Scientist: The target is a DNA-binding MarR family transcriptional regulator from Actinoplanes: MTTGHHTDQIPEAADAPATLRGITALCRASNLIRRELERVVLSDAELTWSSYDVLQLAISRRPIDTRTVAEISCLTKGAVSICANGLENRGLIRRGRHAEDQRRILLHPTAEGLRLITDVRPRLITEAQRLLRNPPDGVSHDAVALILHITRMQESAA

The starting design is a 63-residue minibinder: MKLTEEERTLLNAINYAMEILENGDEDGEEISEEEKEATKKFVKEFFEKYGYEEYERLKRKAQ

The predicted pose of the binder on its target:
Amino acid sequence: MTTGHHTDQIPEAADAPATLRGITALCRASNLIRRELERVVLSDAELTWSSYDVLQLAISRRPIDTRTVAEISCLTKGAVSICANGLENRGLIRRGRHAEDQRRILLHPTAEGLRLITDVRPRLITEAQRLLRNPPDGVSHDAVALILHITRMQESAA
Amino acid sequence: MKLTEEERTLLNAINYAMEILENGDEDGEEISEEEKEATKKFVKEFFEKYGYEEYERLKRKAQ
Repeated sequence: MTTGHHTDQIPEAADAPATLRGITALCRASNLIRRELERVVLSDAELTWSSYDVLQLAISRRPIDTRTVAEISCLTKGAVSICANGLENRGLIRRGRHAEDQRRILLHPTAEGLRLITDVRPRLITEAQRLLRNPPDGVSHDAVALILHITRMQESAA
Repeated sequence: MKLTEEERTLLNAINYAMEILENGDEDGEEISEEEKEATKKFVKEFFEKYGYEEYERLKRKAQ
């Protein structure tokens, strides 16, 4: 009887190569879906996902500074600065200094920024629902099923 | 109950817009007349689109 086998002491990941394939399939599905949403919705608003994320966080998580935006969005501080500059040049945000720490740069939405996000998000939601009914080529049936499962979990947690 | 990200965005947007109009043009840091006008327009359009009932629902859910 071979007890003490090294794999017996690791939590069940019964097929390590299949685990990588699963992660890869999830990442591919995410990339394809986000690319289509950008093409159909965000590009009409002259946004990338990066600039959308910055503007959205400035509203949903306000008050927020650029460091925290970078952490949440997984963008570099430099990328956030570039996005914030573009958004400010478009009149969608204003940058300000934190009263207690002037190295912190706060992002404040303008009325036009508020309007853009409140117009864009419903379009993203509508298009996302459409994409789940007719997924882009390369998005597996299992990936769609997982997305739907996650959606139901989030509705239950509310 | 927790707000969804969509609900938080809407509630934060309208609350911020109303806060700007209440506090930002006389006793705080001034906003331009153009931005004040745009903010008034945003608030008006928000309530035309969603209604006061949806705003109250979001506030209750945020408690």

How does it sit?

Colleague: Along binder helix 1, E5, T9 and N12 hydrogen-bond to the target's Q56, I59 and S60 patch, while E6 pairs with target R121. Helix 2 lays F42 against target L114, R115 and T118, with E35 and E45 forming salt bridges to target R94 and R115. All structures and effects here come from a model's prediction and assessment of the interface, not from measurement.

Scientist: What does the first trial, E5F, E6D and N12D in the binder, do?

Colleague: Predicted binding is far weaker, with no reliable pose. F5 cannot hydrogen-bond to target S60, D6 has less reach toward target R121, and D12 lacks the amide that donates to the target backbone. Any of these could contribute.

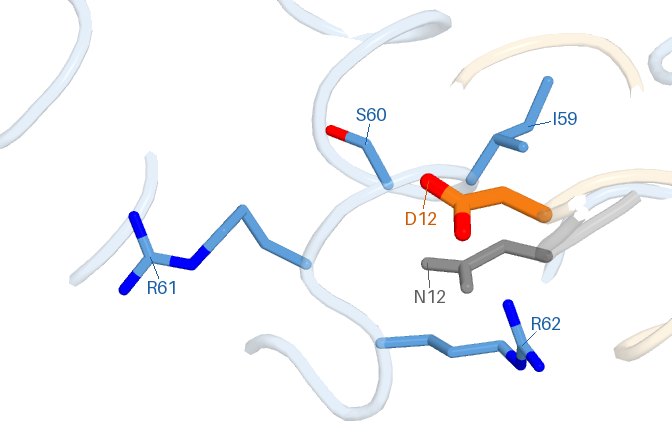
N12D beside target I59, S60, R61 and R62, with the old side chain gray, the new orange and target residues blue. Throughout, dashed lines are the polar contacts of just the one model drawn; the discussion ignores those that don't recur across predictions.

Scientist: And L10F, A17L and F42M?

Colleague: Computed binding goes down sharply, and placement is uncertain. All three positions face the target's L114 to T118 stretch, so reshaping them together may spoil the fit.

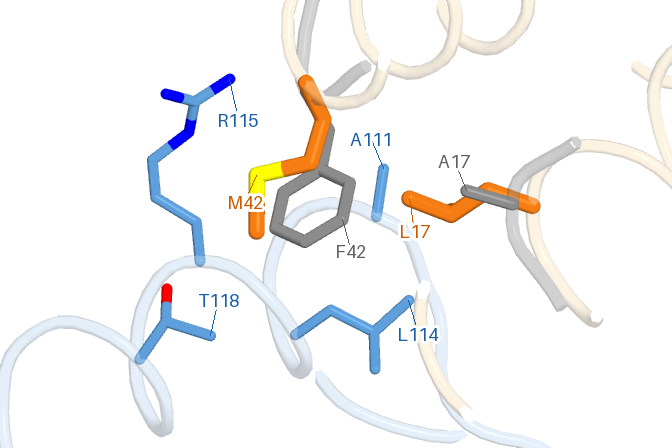
F42M and A17L near target A111, L114, R115 and T118.

Scientist: What about E5Y, T9N and E35W?

Colleague: Predicted affinity is much lower, without a dependable pose. The original side chains make polar contacts with target S60, Q56 and R94, which the replacements probably disrupt.

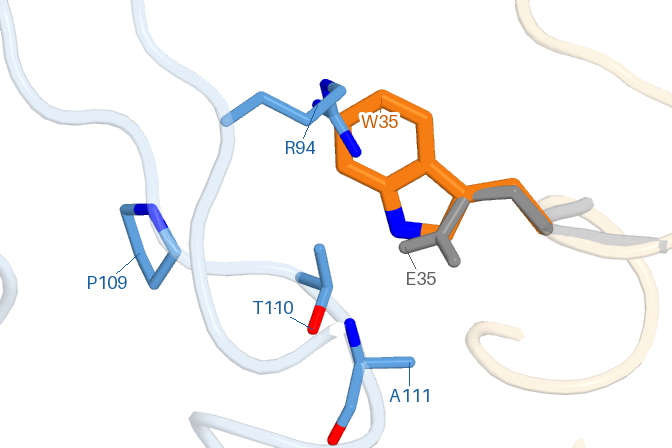
E35W, overlaid on the earlier pose, near target R94, T110 and A111.

Scientist: K41L with E45D?

Colleague: Predicted binding is stronger, and this becomes the working design. D45 keeps the salt bridge to target R115, which L41, like the lysine, only grazes. Binder E26 and E29 gain bridges to target R94, though T9 and F42 lose some packing. Removing a positive charge near an arginine may help, but neither change is isolated.

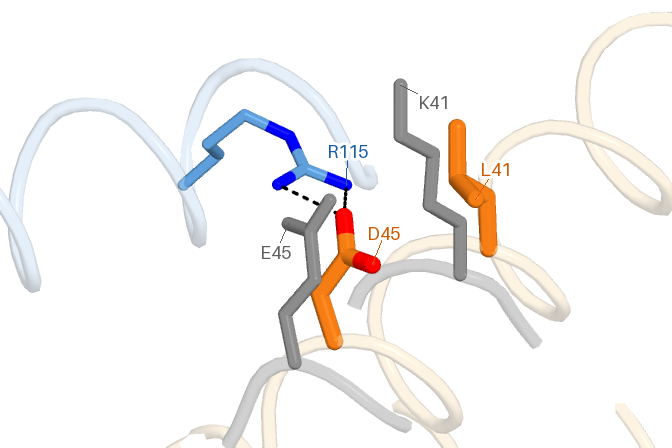
E45D and K41L beside target R115.

Scientist: How do E19Y and E35K fare?

Colleague: They are expected to reduce affinity greatly, and no clear pose emerges. Y19 gives up the charge that pairs with target R62, and lysine cannot accept E35's hydrogen bond from the target A111 backbone.

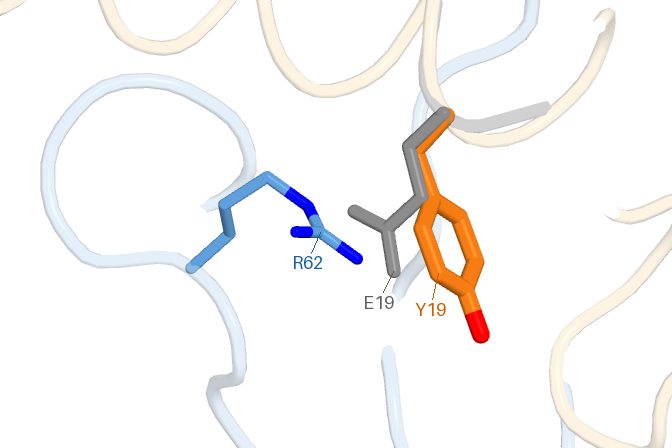
E19Y, overlaid on the earlier pose, beside target R62.

Scientist: E5D, A17V and D45Q?

Colleague: Computed binding goes far down, leaving the placement unresolved. Q45 cannot form the salt bridge to target R115, D5 may fall short of target S60, and V17 might crowd target L114.

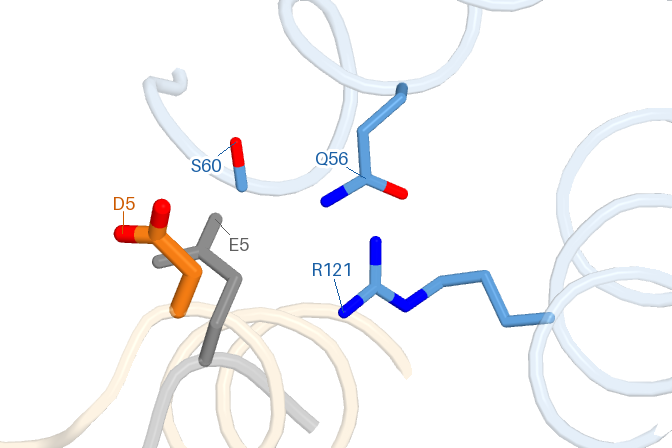
E5D near target Q56, S60 and R121.

Scientist: What happens with Y16I, L41E and D45E?

Colleague: Predicted affinity is lower. I16 keeps tyrosine's contacts with target R62 and P109 and adds I59 and L114, while E45 still pairs with target R115. However, binder E26 and E29 lose their bridges to target R94, possibly offsetting the extra packing.

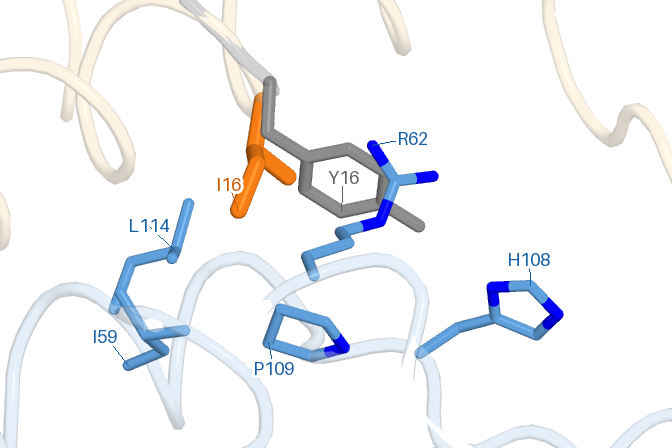
Y16I among target I59, R62, H108, P109 and L114.

Scientist: And E5I, N12E and A13L?

Colleague: Predicted binding is much weaker, with no trustworthy pose. I5 cannot hydrogen-bond to target S60, and E12 cannot donate to the target backbone. Leucine may also overfill the space where A13 lightly meets target I59, L114 and T118.

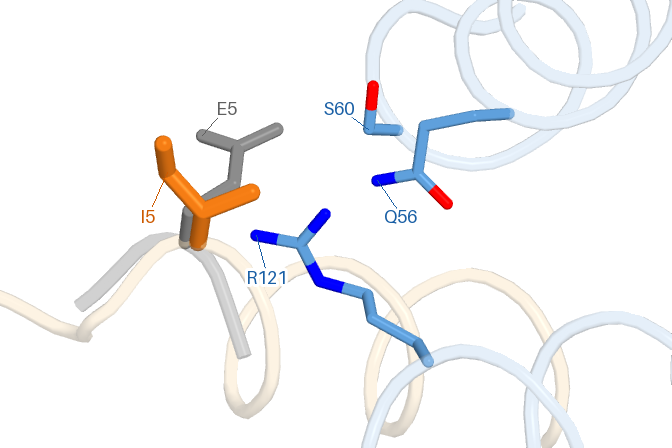
E5I, overlaid on the earlier pose, near target Q56, S60 and R121.

Scientist: L10N with D27Q?

Colleague: Computed binding goes down. N10 only brushes target T118, where leucine packs, and Q27 in the binder loop loses aspartate's hydrogen bond to target H108. Either loss could matter.

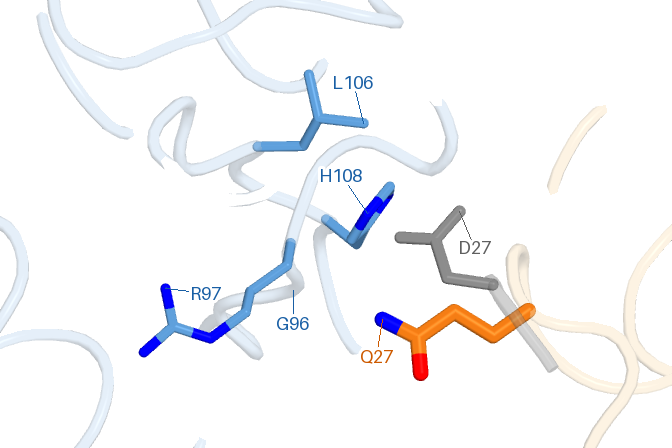
D27Q near target G96, R97, L106 and H108.

Scientist: What about Y16Q and F42D?

Colleague: Predicted affinity is far lower, and the pose is uncertain. Both rings go: Y16 from target R62 and P109, F42 from target L114 and R115. Polar replacements probably cover those surfaces poorly.

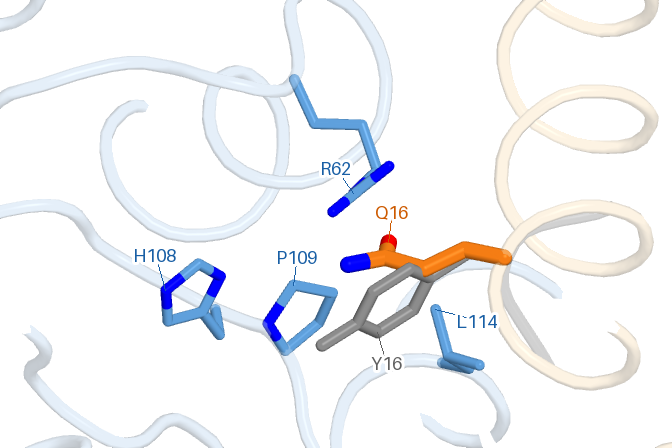
Y16Q, overlaid on the earlier pose, near target R62, H108, P109 and L114.

Scientist: A13V, E29R and L41K?

Colleague: This set is expected to reduce affinity substantially. V13 packs more fully than alanine against target L114 and T118, but R29 faces target R94 with a like charge in place of a salt bridge. Binder E5, E6 and T9 lose their original polar contacts, suggesting that helix 1 shifts.

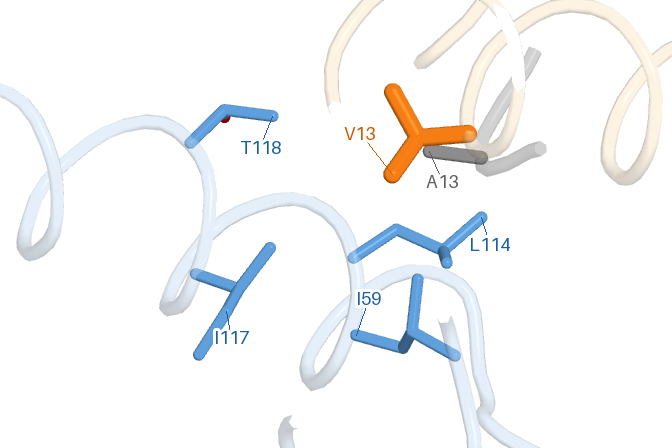
A13V among target I59, L114, I117 and T118.

Scientist: How about E5D with D45N?

Colleague: Predicted binding is weaker. The shorter D5 loses the hydrogen bond to target S60, and neutral N45 loses the bridge to target R115. Reach may matter at one site and charge at the other.

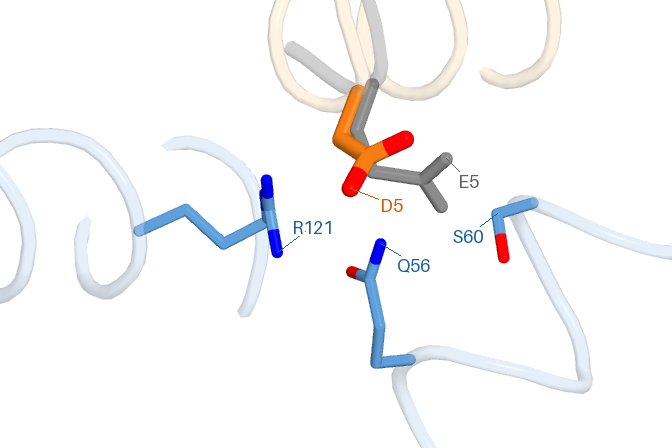
E5D beside target Q56, S60 and R121.

Scientist: And E6H, L10F and E29K?

Colleague: Computed binding goes up, so all three join the working design. H6 trades the salt bridge with target R121 for a hydrogen bond and packing. F10 extends leucine's contact with target T118 to P122, and binder T9 and F42 regain packing. Together these gains seem to outweigh K29's lost bridge to target R94.

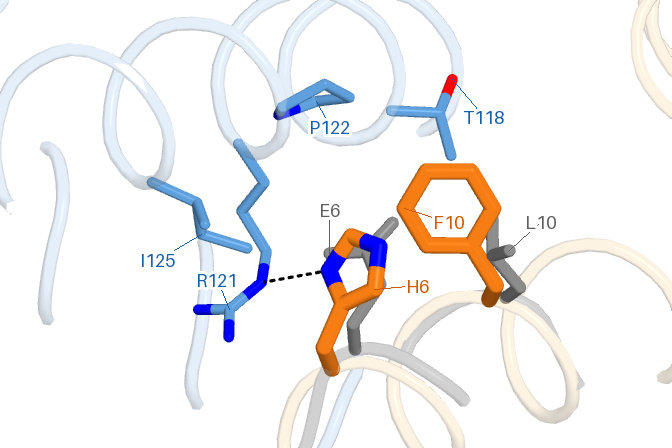
E6H and L10F near target T118, R121, P122 and I125.

Scientist: What do E5G, E35R and K49E do?

Colleague: Predicted affinity is much lower, with no settled pose. Glycine removes a side chain that now engages target Q56, S60 and R61, and may loosen the helix. R35 also brings positive charge toward target R94.

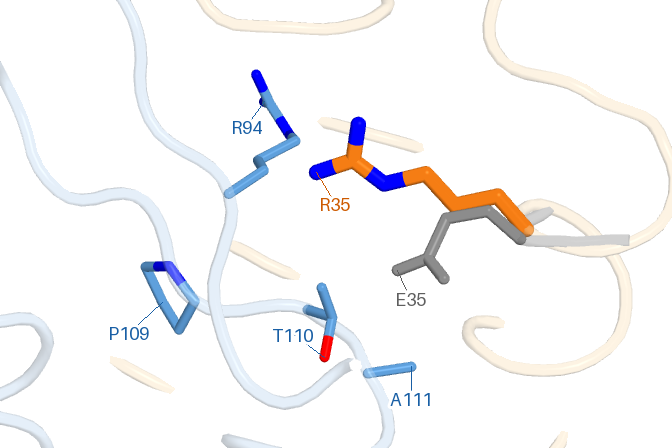
E35R, overlaid on the earlier pose, near target R94, T110 and A111.

Scientist: E26S, L41I and Y50A?

Colleague: Computed binding goes down steeply. S26 gains a hydrogen bond to target R94, but A50 loses tyrosine's bond to the target T118 backbone. I41 and D45 both lose contact with target R115, so helix 2 may be less well anchored.

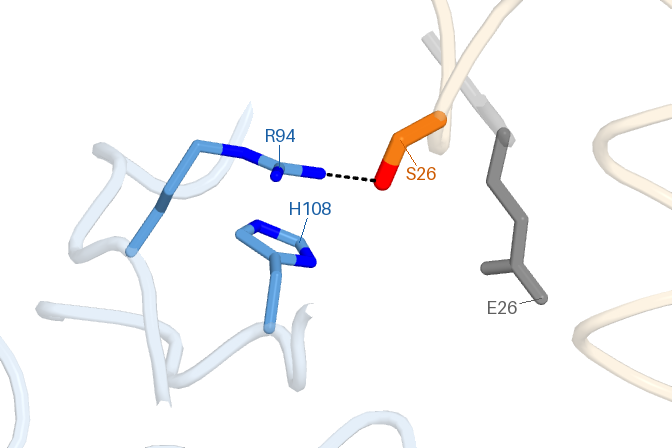
E26S near target R94 and H108, with the old binder overlaid on the new pose.

Scientist: H6K with R8Y?

Colleague: Predicted binding is far weaker. K6 leaves target R121 for P122 and T126. Y8 removes a like charge near target R61 but only skims S60, where arginine packs. Binder E5 and T9 lose their hydrogen bonds to target Q56, which may explain the cost.

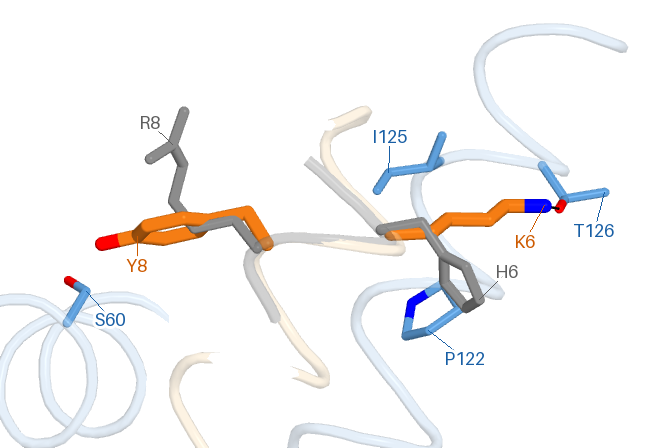
H6K and R8Y near target S60, P122, I125 and T126, with the old binder overlaid on the new pose.

Scientist: And N12R with L41E?

Colleague: They are expected to reduce affinity. R12 bonds to the target backbone at S60 and R62 instead of I59 and S60, and binder R8 loses its packing on target S60. E41 still only grazes target R115, so its contacts explain little.

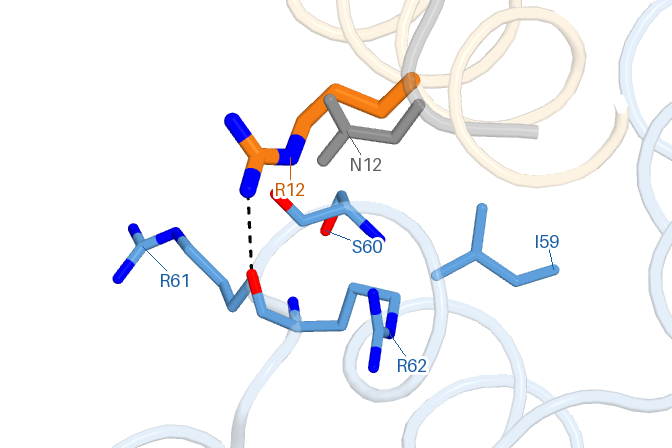
N12R beside target I59, S60, R61 and R62.

Scientist: Which design is best overall?

Colleague: The one carrying E6H, L10F, E29K, K41L and E45D, with a confidently modelled interface and far stronger predicted binding than the start: MKLTEHERTFLNAINYAMEILENGDEDGKEISEEEKEATKLFVKDFFEKYGYEEYERLKRKAQ

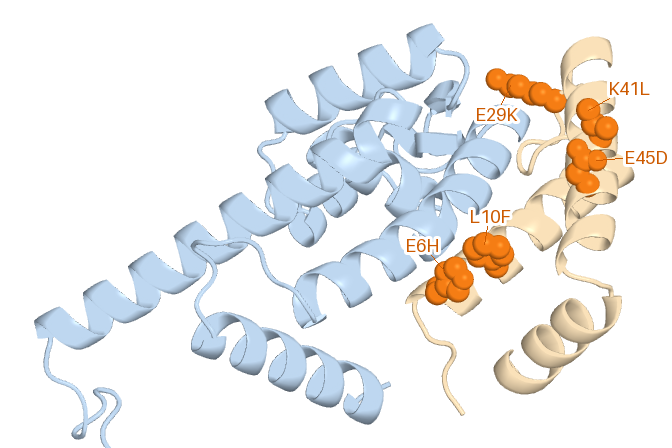
The final complex, with the target pale blue, the binder pale orange and side chains that differ from the start as orange spheres.

Scientist: What does this target want from a binder?

Colleague: Every trial combines changes, so individual preferences are inferences. On binder helix 1, the predictions favor hydrogen-bonding E5, T9 and N12 against target Q56, I59 and S60. They also favor rings: H6 on target R121 and I125, F10 on target T118 and P122, and Y16 on target R62 and P109. Context counts, since F10 also appears in a trial with far weaker predicted binding.

On helix 2, they favor E35 at the target A111 backbone, aromatic F42 across target L114, R115 and T118, acidic D45 paired with target R115 with L41 nearby, and Y50 bonding to the target T118 backbone.

They disfavor sets that enlarge binder A13 or A17, shorten E5, replace N12, put positive charge at 35 or neutralize 45. Extra packing does not appear to pay when it displaces the polar anchors on either helix.